The starting design is a 124-residue nanobody that sits against a largely helical surface of its target, a bacterial HTH merR-type domain-containing protein, using all three CDRs and part of its framework.

Target sequence: MSKCMIESKPMVDPAGVYSVKRTCAKLEISYKTLRSYRMKGLIQPMNPTTSRRLKYTGQSILDCWSKICLL

Starting design: EVQLLESGGGEVQPGGSLRLSCAASGFTFSSSPMSWYRQAPGKQREWVSTINSDGKTGYAESVKGRFTISRDNAKNTLYLQMSSLRAEDTAVYYCAKIDLTRRGGIITGVYEYWGQGTLVTVKP

The two are predicted to dock like this:
Amino acid sequence: MSKCMIESKPMVDPAGVYSVKRTCAKLEISYKTLRSYRMKGLIQPMNPTTSRRLKYTGQSILDCWSKICLL
Amino acid sequence: EVQLLESGGGEVQPGGSLRLSCAASGFTFSSSPMSWYRQAPGKQREWVSTINSDGKTGYAESVKGRFTISRDNAKNTLYLQMSSLRAEDTAVYYCAKIDLTRRGGIITGVYEYWGQGTLVTVKP
């Protein structure tokens, strides 16, 4: 999508905890894209990046969405 | 050099109203999306609202209907009108300019510029 069409804000609980799979679903992106966003600082997991399974807060998903779609 | 200076914070009673301002300089304000964030003690900084150069707005669900973001491009000033304030709105509020660089639709860089913050305290 060359221009973000802001059809809807991700429907997440800001205090909720989301797996990588669910984060991708909420942002409508691939695993590769989520990894790229993490490496660029557009989203930060709630646990250390050395962890076996990364987790993201709903607030971090909303922050990422605001950067990608409103900026 | 990008400079962002927030003002208007203070103490307010629950249900009260407050208007925050952010004086911006060092860039073409009218062409830039602008954002408000907040950080409560012991919590991660959280997105509050964004307004783009066309005036399109977005809000975090927790503030929707109570907060209004606006801009005055002639004065290089970003505003946040806060109404129906609650204890959970107590935080340091930050004005932010967040620049994304893109190449062929791919985000290649992220550059963040933050003000010093202004404290909003909603008293019990």

All structures and outcomes here are computed, and none is measured at the bench. Residues are numbered sequentially along each chain, not by an antibody scheme.

The binder's P33 (CDR1), I98 and L100 (CDR3) gather around target L71, while its T50 (CDR2) rests on target L70. Further along CDR3, R102 hydrogen-bonds to the backbone of target I68, I107 lies against target Y37, L42 and I68, and V110 meets target L42. In the framework, Y37 hydrogen-bonds to target D63, W47 covers target D63 and S66, and E61 forms a salt bridge with target K9. This design is the current lead, and each variant is built on, and compared with, whichever design holds that place.

## Tyrosine at 108

What does T to Y at position 108 do to the strength of the complex?

Result: Nothing notable is predicted. This CDR3 threonine only grazes target K40, and tyrosine finds no lasting partner. The binder shifts, its N52 reaching target L70 while its E61 loses target K9 and its I107 loses target L42. The current lead stays.

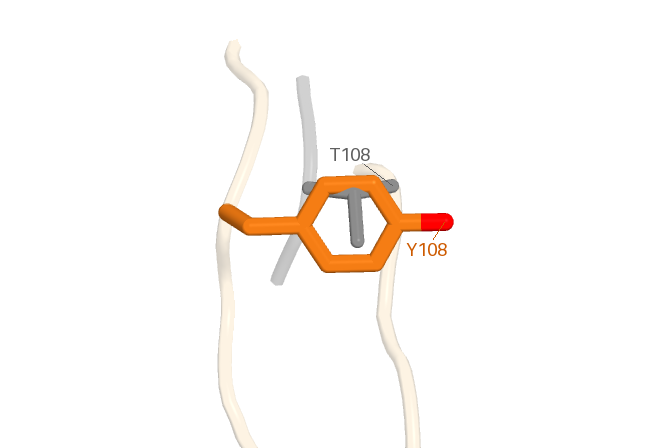
T (gray) to Y (orange) at position 108, with no target residue near enough to appear in blue. The close-ups each come from a single predicted structure, whose polar contacts are dashed; some don't hold up in repeat predictions, and the text doesn't count them.

## Aspartate at 35

Would S to D at position 35 strengthen how the binder grips the target?

Result: No, it weakens the predicted grip. Either residue at this CDR1 site just brushes target L71, but the binder moves, giving up contacts with target S66, K9 and L42. A charge is probably unwelcome so near a hydrophobic side chain.

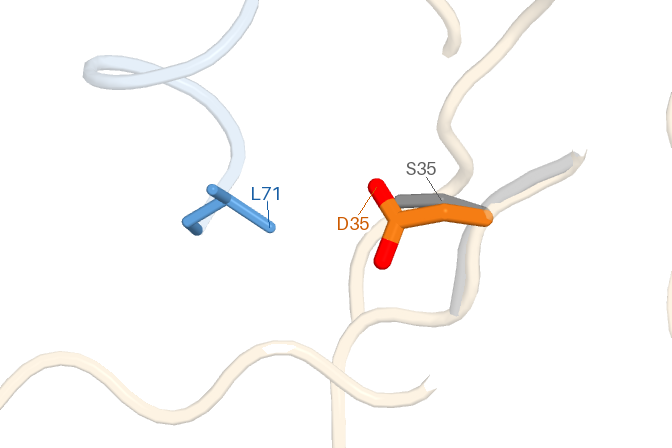
S to D at position 35, beside target L71.

## Aspartate at 109

Good or bad for binding: G to D at position 109?

Result: Good, by prediction, and this variant becomes the current lead. The CDR3 glycine has no consistent partner, whereas aspartate lightly touches target K40. Binder Q44 gains a hydrogen bond and packing with target Q44, and binder N52 meets target L70, although the salt bridge to target K9 goes. With so faint a direct contact, the benefit may be indirect, perhaps through a less flexible loop.

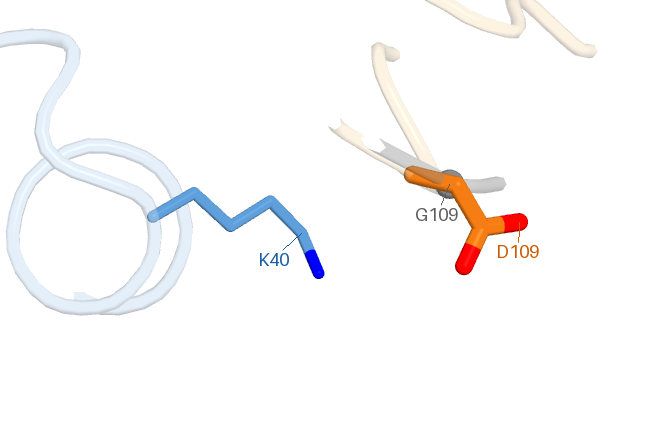
G to D at position 109, near target K40.

## Threonine at 106

If I to T at position 106 were made, would you call the variant a stronger or weaker binder?

Result: Weaker, as modelled. The CDR3 isoleucine skims target T33, while threonine skims target E28 in a shifted pose. Binder E112 gains a salt bridge to target K40, but binder R102 trades the backbone of target I68 for that of M5, and the hydrogen bond to target Q44 breaks. A nonpolar side chain here may help seat the loop.

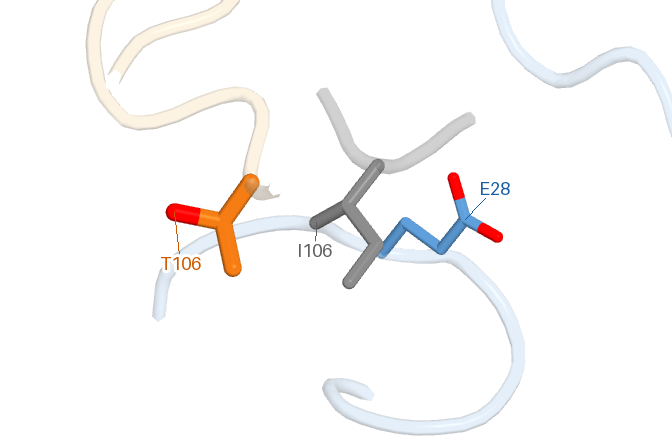
I to T at position 106, near target E28.

## Isoleucine at 50

What does T to I at position 50 do to the strength of the complex?

Result: It is predicted to weaken it. Isoleucine keeps this CDR2 site against target L70 and also reaches target L71. The contacts do not explain the loss, but they show that extra hydrophobic contact need not help.

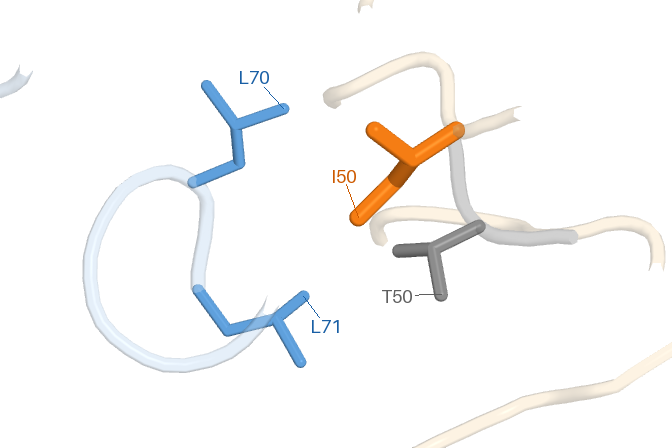
T to I at position 50, with target L70 and L71.

## Tryptophan at 100

Would L to W at position 100 tighten the binder's hold?

Result: No, the computed hold is far weaker. Both CDR3 side chains lie against target L71, but with tryptophan the backbone of binder T108 loses a hydrogen bond to target K40. The large ring probably crowds this spot and disturbs the rest of the loop.

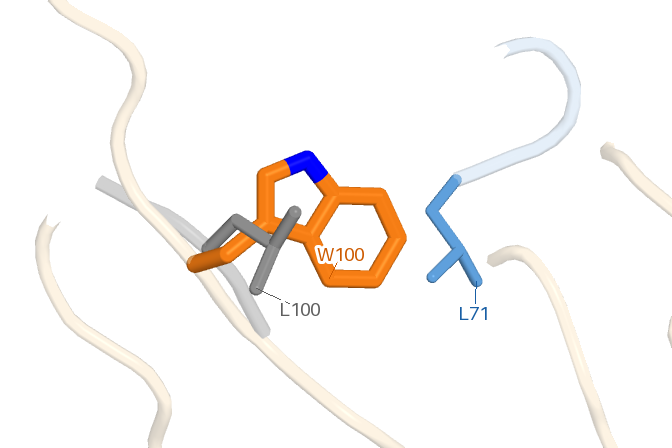
L to W at position 100, with target L71.

## Tryptophan at 110

Good or bad for binding: V to W at position 110?

Result: Bad, according to the prediction. In the current lead this CDR3 valine nestles against target K40 and L42, and tryptophan keeps only K40. Hydrogen bonds from elsewhere in the binder to target Q44 and K40 also disappear, suggesting that a compact side chain fits better.

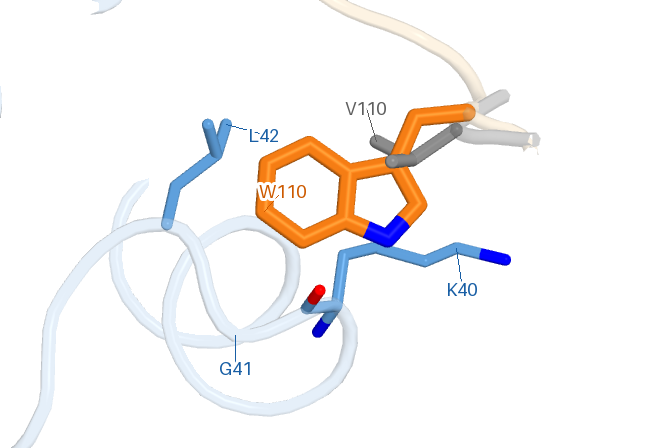
V to W at position 110, with target K40, G41 and L42.

## Threonine at 109

With D to T at position 109, would you expect a stronger or weaker binder?

Result: Neither; predicted binding is comparable, so the current lead keeps aspartate. Threonine gives up the light touch on target K40. The binder resettles, its framework gaining target M39 and K40 while losing contacts with target Q44 and D63. Negative charge therefore seems inessential at this position.

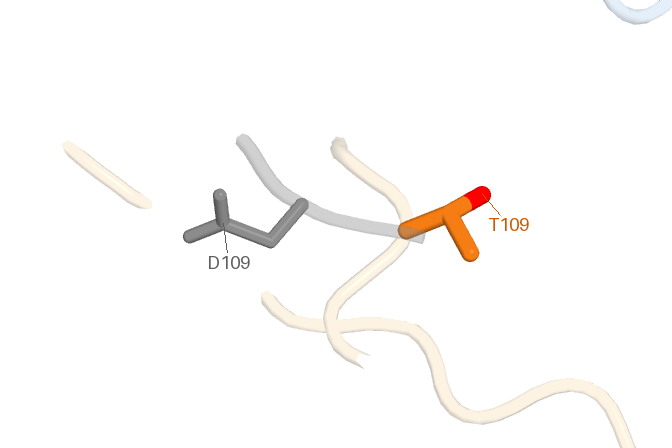
D to T at position 109, with no target residue close enough to draw.

## Leucine at 33

What does P to L at position 33 do to the strength of the complex?

Result: It weakens the modelled complex. Leucine still meets target L71 from CDR1, but the pose changes. The framework loses contacts with target Q44 and D63 and forms others with target S66, T57 and Q59. Proline's small, rigid ring may support a more favorable seating.

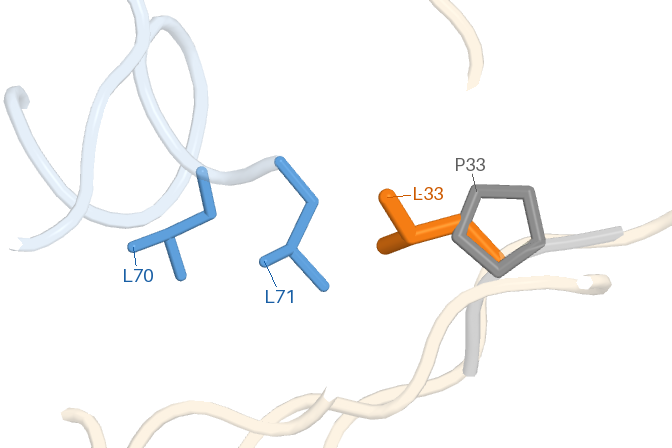
P to L at position 33, with target L70 and L71.

## Valine at 100

Would L to V at position 100 strengthen the binder's grip?

Result: Yes, it strengthens predicted binding, and this variant, which retains D109, becomes the current lead. Valine preserves the contact with target L71. Binder R45 and E61 gain backbone hydrogen bonds to target Q44 and D63, respectively, and E61 also meets target L62, while binder Q44 and T108 lose hydrogen bonds. Given how tryptophan fares here, a smaller side chain plausibly lets the surfaces settle together.

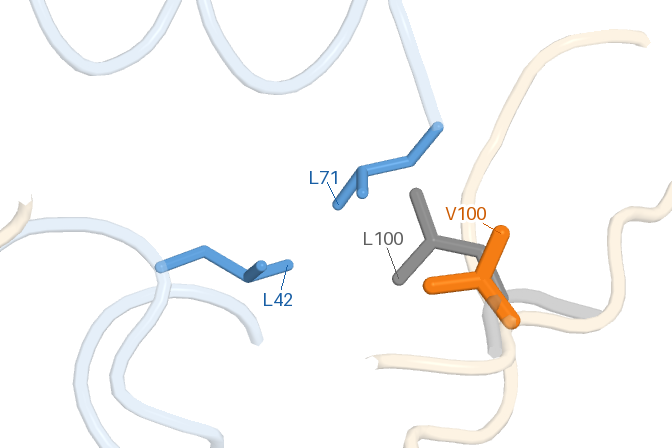
L to V at position 100, with target L42 and L71.

## Tryptophan at 107

Good or bad for binding: I to W at position 107?

Result: Very bad, as computed. The CDR3 isoleucine fits among target Y37, L42 and I68, with its backbone hydrogen-bonded to that tyrosine. Tryptophan merely grazes target T33 and Y37, and the displaced binder loses framework contacts with target L62, D63 and S66. The ring appears too big for this hydrophobic patch.

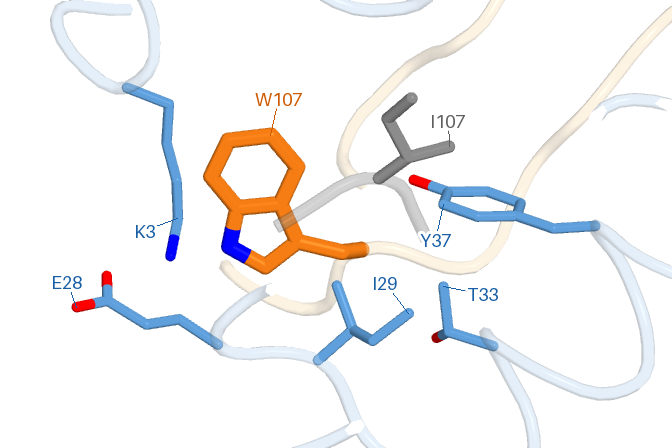
I to W at position 107, with target K3, E28, I29, T33 and Y37.

## Valine at 106

If I to V at position 106 were made, would the binder be stronger or weaker?

Result: Neither; it is expected to bind much as before, and the current lead stands. There, binder I106 rests on target T33 and Y37, and valine retains only Y37. Since similarly sized threonine fares worse in an earlier lead, nonpolar character may matter more than length.

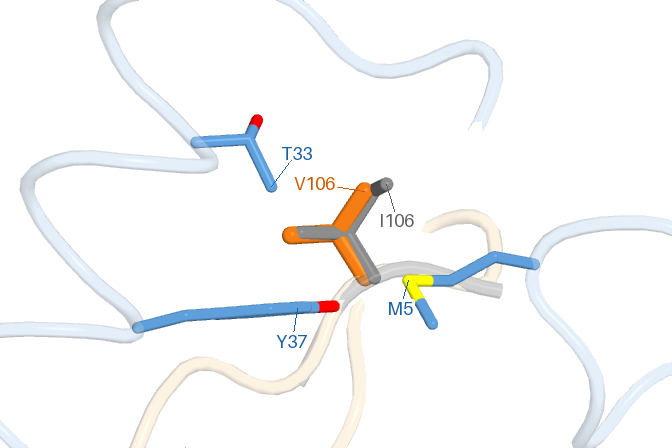
I to V at position 106, with target M5, T33 and Y37.

## Leucine at 102

What does R to L at position 102 do to the strength of the complex?

Result: It lowers the predicted strength. This CDR3 arginine hydrogen-bonds to the backbones of target K3, I68 and L71. Leucine still leans on target K3, but its side chain cannot donate hydrogen bonds. Those bonds apparently outweigh the cost of placing arginine near that lysine's positive charge.

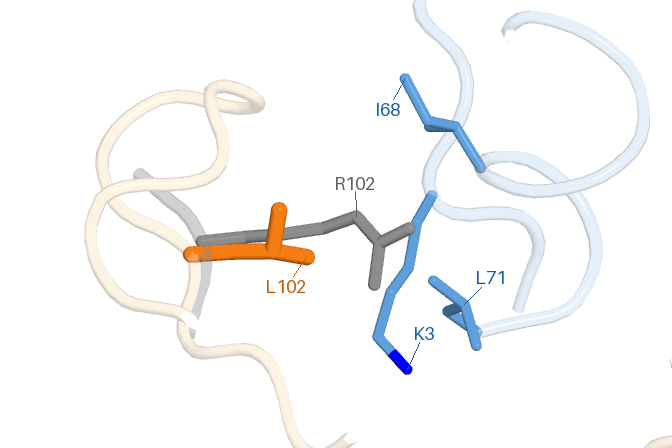
R to L at position 102, with target K3, I68 and L71.

## Tyrosine at 58

Would G to Y at position 58 strengthen how the binder grips the target?

Result: No, it greatly weakens the modelled grip. The CDR2 glycine sits at the edge of target L70, and tyrosine makes no stable contact. The binder repositions, losing contacts with target Q44 and K67 despite new ones with target Q59, D63 and S66. There may be no room for a ring, or the backbone may need glycine's flexibility.

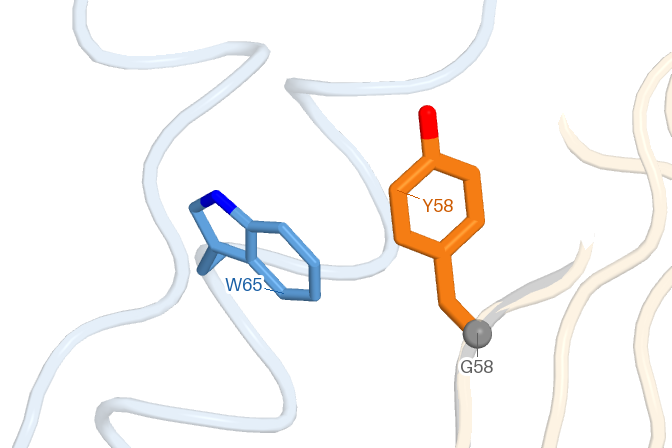
G to Y at position 58, with target W65.

## Tyrosine at 102

Good or bad for binding: R to Y at position 102?

Result: Bad, in the prediction. Tyrosine keeps arginine's packing against target K3 and its hydrogen bond to the backbone of target I68, but not the bonds to target K3 and L71. A hydroxyl seems a poor substitute for arginine's broad, hydrogen-donating tip.

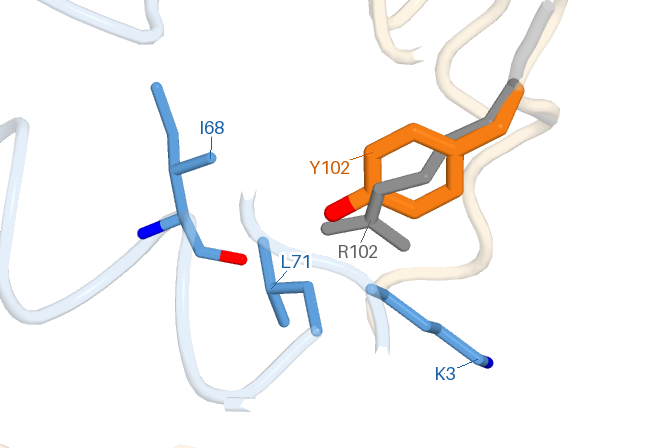
R to Y at position 102, with target K3, I68 and L71.

## Leucine at 107

With I to L at position 107, would you call the binder stronger or weaker?

Result: Weaker, by computation. Leucine reproduces isoleucine's contacts with target Y37, L42 and I68, including the backbone hydrogen bond. Yet binder V110 comes away from target L42, and binder E61 from target L62. Branching, as well as size, probably governs how the rest of the binder settles.

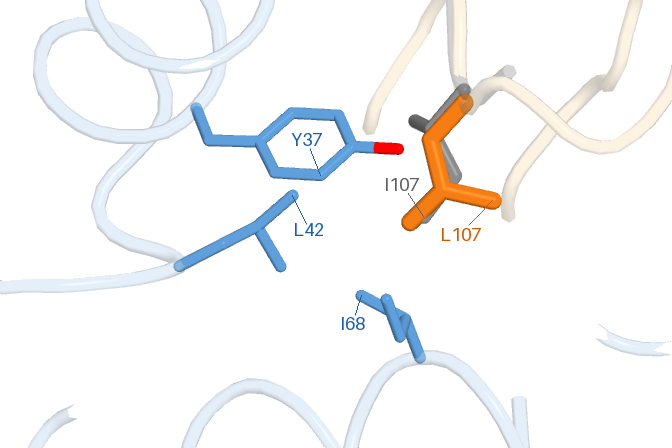
I to L at position 107, with target Y37, L42 and I68.

## Glutamine at 108

What does T to Q at position 108 do to the strength of the complex?

Result: Nothing notable in the prediction, so the current lead remains. Threonine's glancing contact with target K40 becomes a hydrogen bond from glutamine's backbone, while binder R102 loses its bond to the backbone of target K3. The changes may roughly cancel.

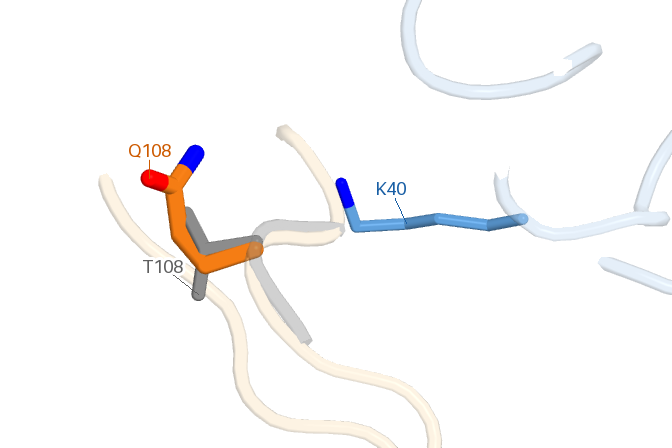
T to Q at position 108, with target K40.

## What this target wants from a binder

The best design overall carries G to D at position 109 and L to V at position 100. It is predicted to bind far better than the starting design, and its interface is modelled with confidence.

Final design: EVQLLESGGGEVQPGGSLRLSCAASGFTFSSSPMSWYRQAPGKQREWVSTINSDGKTGYAESVKGRFTISRDNAKNTLYLQMSSLRAEDTAVYYCAKIDVTRRGGIITDVYEYWGQGTLVTVKP

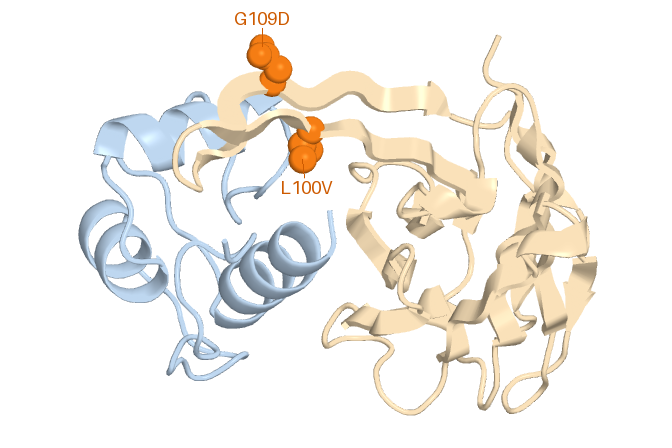
The whole final complex, with the target pale blue, the binder pale orange and the edited side chains, V100 and D109, as orange spheres.

The predictions favor compact side chains against the target's hydrophobic residues. Binder P33, I98 and V100 surround target L71, with binder T50 and N52 on target L70. At target Y37, L42 and I68, isoleucine is preferred at binder position 107, flanked by isoleucine or valine at 106 and valine at 110.

For polar contacts, they favor arginine at 102 to hold the target's backbone, and a pose that sets framework Q44, R45, W47 and E61 along target Q44 and the helical stretch from Q59 to K67. Aspartate or threonine serves at binder position 109, and 108 tolerates threonine, tyrosine or glutamine.

The predictions disfavor tryptophan at binder positions 100, 107 and 110, tyrosine in place of G58, and larger hydrophobic residues at 33 and 50. They also count against negative charge at 35, a polar side chain at 106, and even the modest change to leucine at 107.